User: How does this 88-residue minibinder sit on its target, a bacterial DNA-binding transcriptional regulator of the MarR family?

Target: MDHIDQILAQWQRERPELDAWPMAPIGRMYRLFNYLAGDIEAVHKQGGLTTGEFDVLATLRRSGAPFRLTPTLLFQTAMLSSGAMTNRLNQLEKRGLITRLPAEDDRRSLLVQLTDTGQELIDNMVEVHLEKERELLSALSTEEQETLNHLLKKWLRSFE

Starting design: SVTAKEKREASQIAELVAIAEFEIQFLEEYLKERIAKGEDVEKSAEALAYLEEKKEALKEIVEKLLDEDAELFADNEEFLKETLELLN

Predicted structure:
Amino acid sequence: MDHIDQILAQWQRERPELDAWPMAPIGRMYRLFNYLAGDIEAVHKQGGLTTGEFDVLATLRRSGAPFRLTPTLLFQTAMLSSGAMTNRLNQLEKRGLITRLPAEDDRRSLLVQLTDTGQELIDNMVEVHLEKERELLSALSTEEQETLNHLLKKWLRSFE
Amino acid sequence: SVTAKEKREASQIAELVAIAEFEIQFLEEYLKERIAKGEDVEKSAEALAYLEEKKEALKEIVEKLLDEDAELFADNEEFLKETLELLN
Repeated sequence: MDHIDQILAQWQRERPELDAWPMAPIGRMYRLFNYLAGDIEAVHKQGGLTTGEFDVLATLRRSGAPFRLTPTLLFQTAMLSSGAMTNRLNQLEKRGLITRLPAEDDRRSLLVQLTDTGQELIDNMVEVHLEKERELLSALSTEEQETLNHLLKKWLRSFE
Repeated sequence: SVTAKEKREASQIAELVAIAEFEIQFLEEYLKERIAKGEDVEKSAEALAYLEEKKEALKEIVEKLLDEDAELFADNEEFLKETLELLN
């Protein structure tokens, strides 16, 4: 019996006419997110990055050489769509991890590009990040991870 | 009243507005420096004039979001006001 089971038992006792079952999956998702987010943020912090800054570097890295995108395309292709993109770009440039340059063929367009230092950092950090993710999923079998991912994909589609 | 979906869409629009301001700021500084150095002055001046028009259009968009769509953008109000100040 976990913490969420105890909450549902309390509601069953106090308001037996309520169907409180939806609290079970949603409550567990909320608690899991808090644990996962904390551990993943700690990994990014080891490289001196916020999670949002890591996401910018990873997005540039996976876009292919020469690892440059317009800020609009970068925002559209990042894993996380949360705000503060311009602040992330300013902080990363201050550290020499990205650079800004005008597009060669159009002075009306800005490009953001990974520096050599930024590429080295993200290549190393993505390995540590993935190892942490494997550890966090390790309570589930491979088949359970595949089922969970399928269900999460289906559920997420209703919002996106 | 404003739905959760509409609030998420409003936040995405506010972010794109901030990104547009970020692009204009850098390019204006770059083009002004090229003109000051006497490098590619005519094309740089043409591009700068384009960016000034884009900046004015962006100001008008932000002002409308804060006034005509104030309820939709209520959660983004301070962010949009900061962006508008940067455009001035």

Expert: Every structure and effect here is a prediction, with no binding measurements involved. The binder's first helix supplies most of the interface. Its Glu15 hydrogen-bonds to the backbone of target Ala84 and Met85, while its Leu16 and Ile19 lie against target Phe75. Further along, binder Phe22, Glu23 and Phe26 gather around target Leu110. Binder Leu27, Asp40 and Tyr50 reach a target loop carrying Arg107 and Arg108.

User: Call the best design so far the template. What do the binder swaps p.Phe22Tyr and p.Leu51Phe do?

Expert: Predicted affinity is higher, and both enter the template. Tyr22 keeps the old ring's contacts with target Pro71, Thr86, Leu89, Arg100 and Leu110. On the second helix, Phe51 reaches target Arg108, whereas leucine had no lasting contact. Aromatic rings suit arginine's flat end, which may help, but neither swap is tested alone.

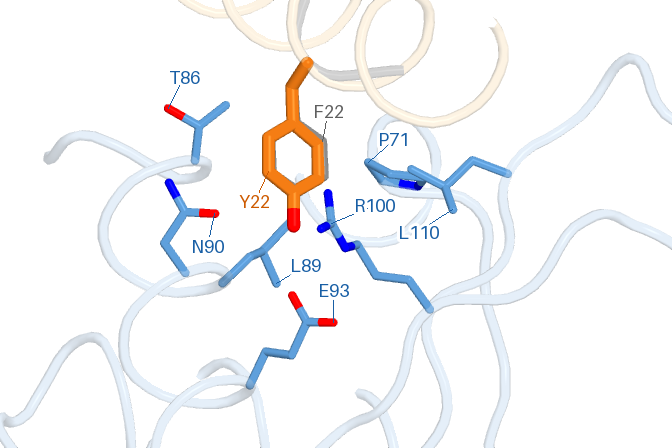
The p.Phe22Tyr swap, old side chain gray and new orange, with target residues including Pro71, Leu89 and Arg100 in blue. The close-ups each come from a single predicted structure, whose polar contacts are dashed; only those that persist from model to model count as bonds in the text.

User: What about p.Glu23Asp with p.Phe51Met?

Expert: The pair scores far below the template. Glu23 touched target Pro71 and Leu110, and Phe51 touched target Arg108, but the variant cannot be placed reliably. A shorter acid or a missing ring could each remove support.

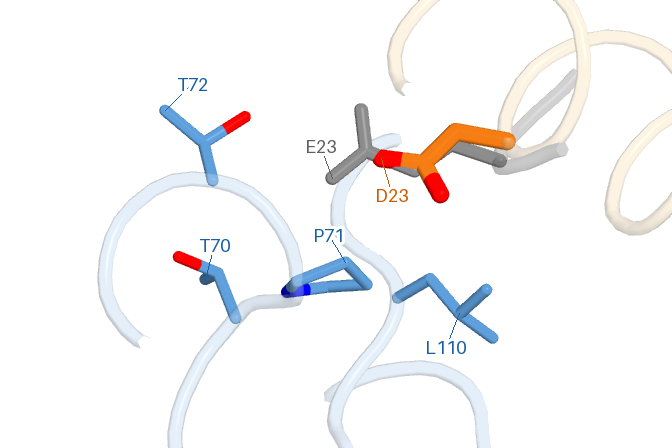
The p.Glu23Asp swap beside target Pro71, Thr72 and Leu110.

User: And p.Tyr22His with p.Phe51Tyr?

Expert: This round brings a large predicted loss, with no dependable bound arrangement. Histidine is smaller and more polar than tyrosine, perhaps a poor match for target Leu89 and Leu110. The hydroxyl added to the ring that met target Arg108 could also matter.

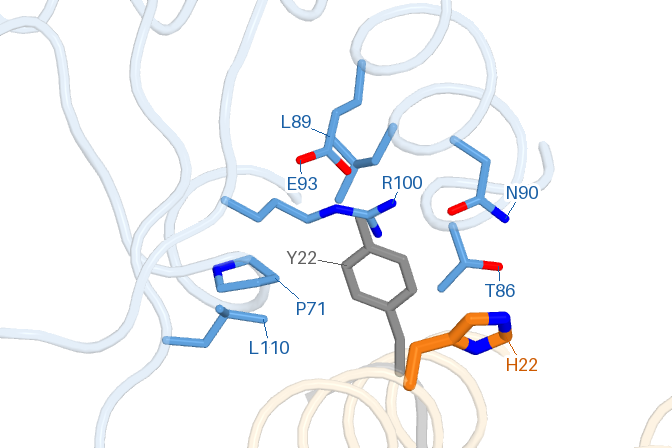
The p.Tyr22His swap among target Pro71, Thr86, Leu89 and Leu110.

User: How do p.Gln12Phe, p.Glu23Phe and p.Tyr30Val fare?

Expert: Predicted affinity is much lower, and the binder's position is uncertain. Gln12 only grazed target Phe75, while Tyr30 rested on target Pro102. Valine may fall short of that proline, or a ring may not fit Glu23's place by target Pro71.

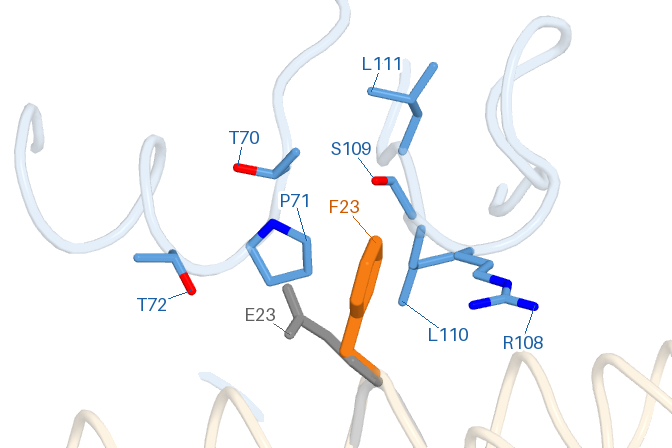
The p.Glu23Phe swap, overlaid on the earlier pose, near target Pro71 and Leu110.

User: What comes of p.Leu16Lys, p.Asp69Glu and p.Asp75Glu?

Expert: They score below the template. Lys16 still meets target Phe75, but binder Ile19 loses target Met85. Binder positions 69 and 75 make no stable contact before or after, so the likelier cause is a charge replacing leucine against a hydrophobic ring.

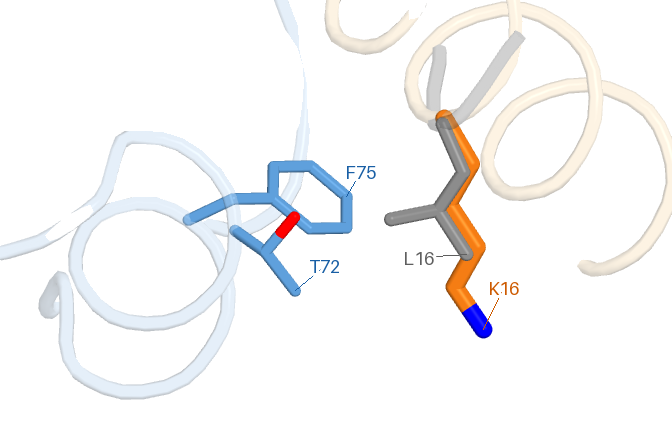
The p.Leu16Lys swap with target Thr72 and Phe75.

User: And p.Tyr22Met plus p.Leu27Thr?

Expert: The predicted loss is large, and no trustworthy placement emerges. Methionine gives up Tyr22's broad ring, and threonine is shorter than the leucine that touched target Pro102, Arg108 and Ser109. Both plausibly thin the packing.

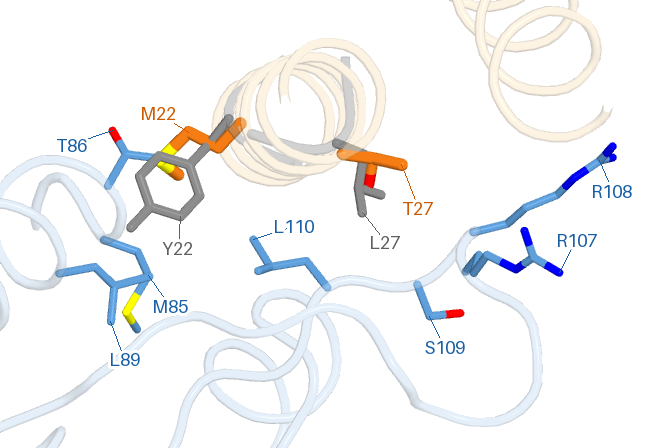
The p.Tyr22Met and p.Leu27Thr swaps, overlaid on the earlier pose, with target Leu89, Arg108 and Leu110.

User: What happens with p.Phe26Asp and p.Glu46Asp?

Expert: Predicted affinity is far lower, and the new contacts are unclear. Phe26 covered target strand residues Arg100, Leu101, Pro102 and Leu110, whereas Glu46 just brushed target Arg108. Trading that ring for a small acid is the more probable cause.

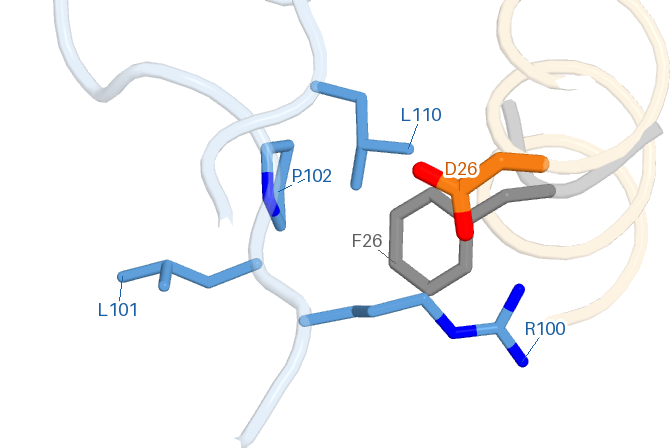
The p.Phe26Asp swap, overlaid on the earlier pose, by target Arg100, Pro102 and Leu110.

User: How about p.Glu23Val, p.Lys43Ile and p.Ala47Leu?

Expert: This round scores far below the template, without a reliable pose. Removing Lys43's positive charge beside target Arg107 looks sensible. However, branched valine may fit Glu23's site poorly, or leucine may crowd target Arg108, which Ala47 only skimmed.

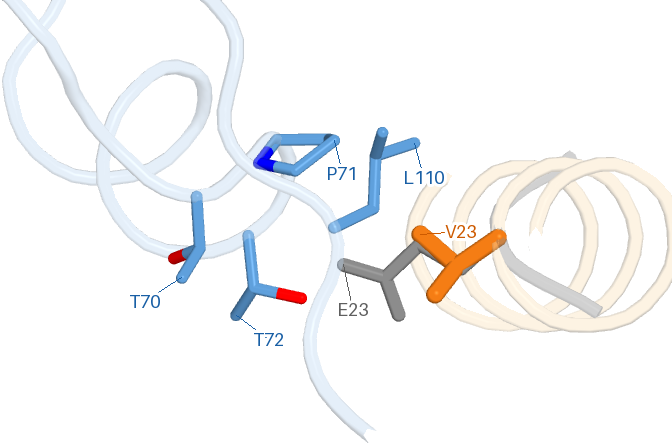
The p.Glu23Val swap, overlaid on the earlier pose, beside target Pro71 and Leu110.

User: And p.Leu31Tyr with p.Ala47Asp?

Expert: They give a predicted gain, and both are carried forward. Leu31 had no persistent contact in the template, but Tyr31 lies against target Arg107 and hydrogen-bonds to its backbone. Asp47, on the second helix, forms salt bridges with target Arg107 and Arg108. Binder Arg34 also ceases to sit near the like charge of target Arg107, though binder Ile19 loses target Met85. Together the swaps seem to complement the basic loop.

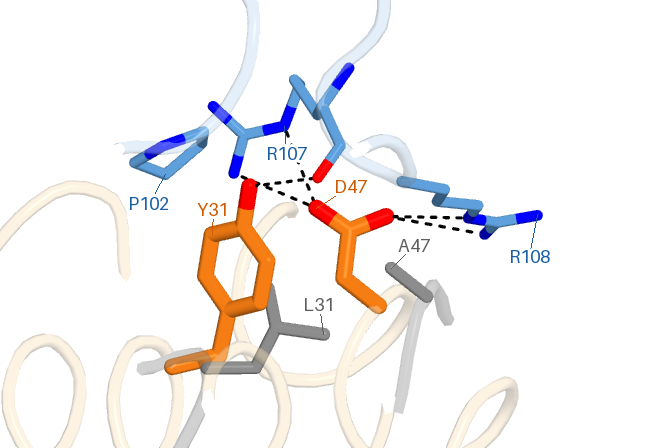
The p.Ala47Asp and p.Leu31Tyr swaps with target Pro102, Arg107 and Arg108.

User: What do p.Glu23Ile, p.Leu27Ser and p.Lys43Tyr do?

Expert: Predicted affinity is much lower, leaving the binding geometry unresolved. Lys43 hardly touched target Arg107, so suspicion falls on replacing Glu23 and on shrinking Leu27, which spanned target Pro102 and Arg108 through Leu110.

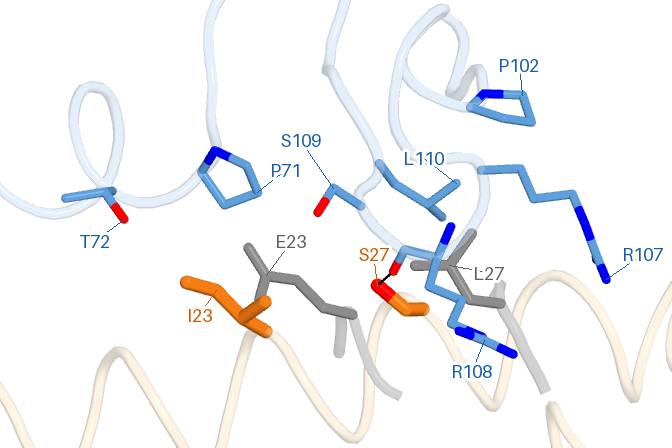
The p.Leu27Ser and p.Glu23Ile swaps near target Pro71, Pro102 and Leu110.

User: What about p.Leu16Val, p.Glu23Leu and p.Tyr50Glu?

Expert: A large predicted loss results, and the binder shifts. Val16 loses target Phe75, Leu23 keeps target Leu110 but not Pro71, and Glu50 touches target Arg108 as tyrosine did, without a salt bridge. Binder Tyr22 gains a hydrogen bond to target Arg100, but binder Glu15 loses its backbone bonds, which may cost more.

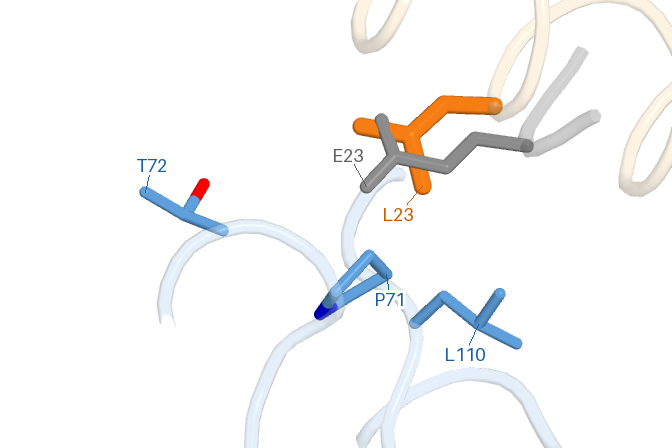
The p.Glu23Leu swap with target Pro71, Thr72 and Leu110.

User: And p.Ala18Asp with p.Lys43Glu?

Expert: Predicted affinity is about unchanged, so the template stays. Both positions made only glancing contact before. Now Asp18 hydrogen-bonds to target Thr86, Glu43 forms a salt bridge with target Arg107, and binder Ser44 bonds to that arginine too. These contacts do not explain the flat result.

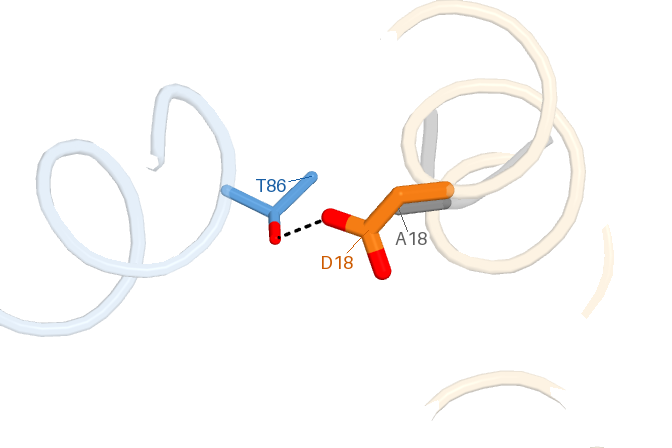
The p.Ala18Asp swap beside target Thr86.

User: How do p.Gln12Val, p.Leu27Phe and p.Phe79Gln fare?

Expert: The variant scores above the template and replaces it. Phe27 keeps leucine's contacts and adds target Arg107, suggesting that a ring covers this loop more fully. Val12 newly grazes target Phe75, and binder position 79 has no regular contact either way. Phe27 is the likeliest contributor, though it is not isolated.

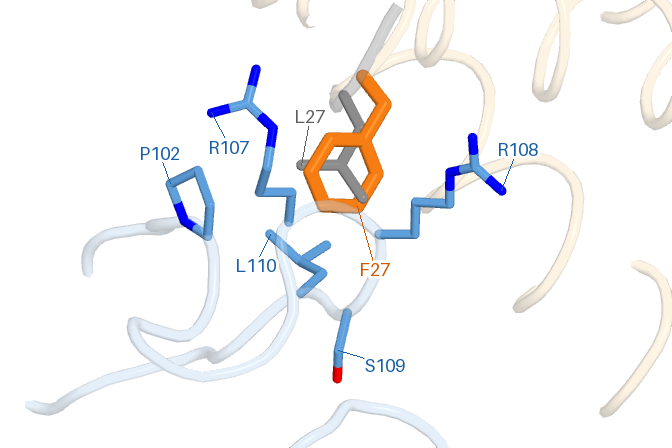
The p.Leu27Phe swap with target Pro102 and Arg107 through Leu110.

User: What comes of p.Arg8Leu and p.Glu15Lys?

Expert: Predicted affinity is far lower. Binder position 8 stays off the interface. Lys15 retains only target Phe75, losing the bonds to target Ala84 and Met85, and binder Leu16 slips off that phenylalanine. Glutamate can accept hydrogen bonds from backbone NH groups and lysine cannot, which probably explains the loss.

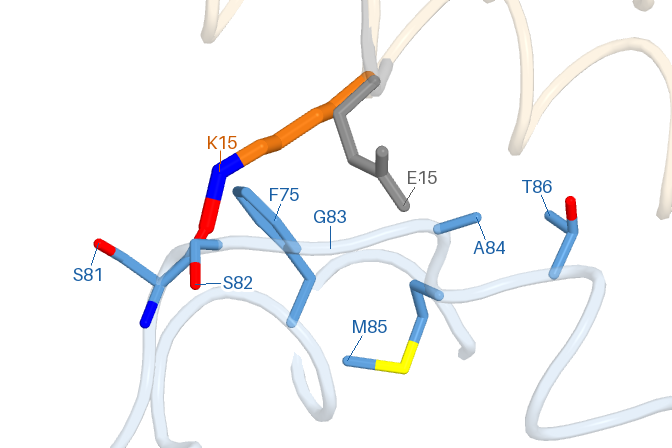
The p.Glu15Lys swap near target Phe75, Gly83, Ala84 and Met85.

User: And p.Ile19Tyr with p.Phe27Tyr?

Expert: They score far below the template. Tyr19 keeps target Pro71 and Phe75, adds Leu89, Arg100 and Val112, and bonds to the backbone of target Leu110. Tyr27 keeps its contacts and bonds to the backbone of target Ser109. Binder Glu15 and Glu23 gain backbone bonds too, but binder Tyr22 loses target Pro71, Thr86 and Leu89. The bulkier Tyr19 may displace it, so added contacts need not mean a better fit.

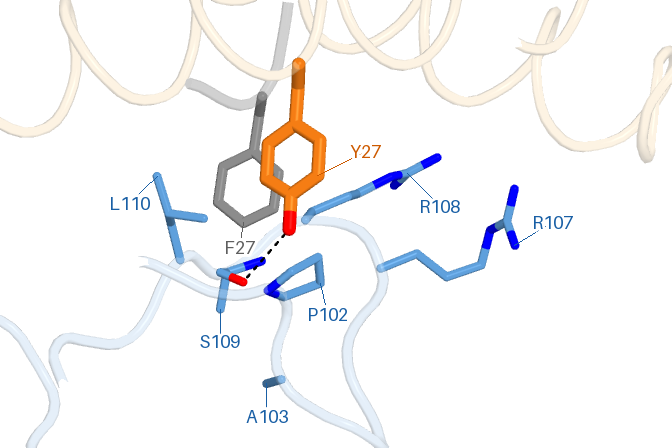
The p.Phe27Tyr swap with target Pro102, Arg108 and Ser109.

User: Which design is best overall?

Expert: The one carrying p.Gln12Val, p.Phe22Tyr, p.Leu27Phe, p.Leu31Tyr, p.Ala47Asp, p.Leu51Phe and p.Phe79Gln. It scores far above the start, with a confidently predicted interface.

Final design: SVTAKEKREASVIAELVAIAEYEIQFFEEYYKERIAKGEDVEKSAEDLAYFEEKKEALKEIVEKLLDEDAELFADNEEQLKETLELLN

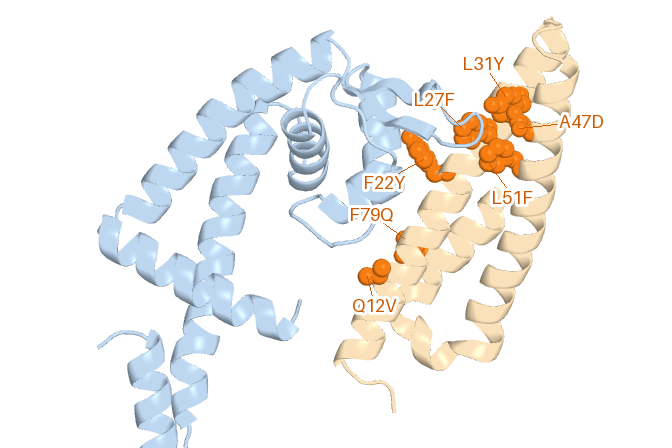
The final complex, target pale blue and binder pale orange, with side chains that differ from the start as orange spheres.

User: What does this target want from a binder?

Expert: The predictions favor a helix with Glu15 bonding to the target backbone, hydrophobic Leu16 and Ile19 against target Phe75, and aromatic Tyr22, Phe26 and Phe27 around target Leu110. They also favor keeping binder Glu23: every replacement comes with a large predicted loss, though always alongside other swaps. At target Arg107 and Arg108, they favor rings and acids, namely binder Tyr31, Asp40, Asp47, Tyr50 and Phe51, although further acid brings no evident gain. With the caution that swaps come in groups, they argue against lysine at binder positions 15 and 16, smaller or more polar replacements at 22, 26 and 27, and extra bulk at 19.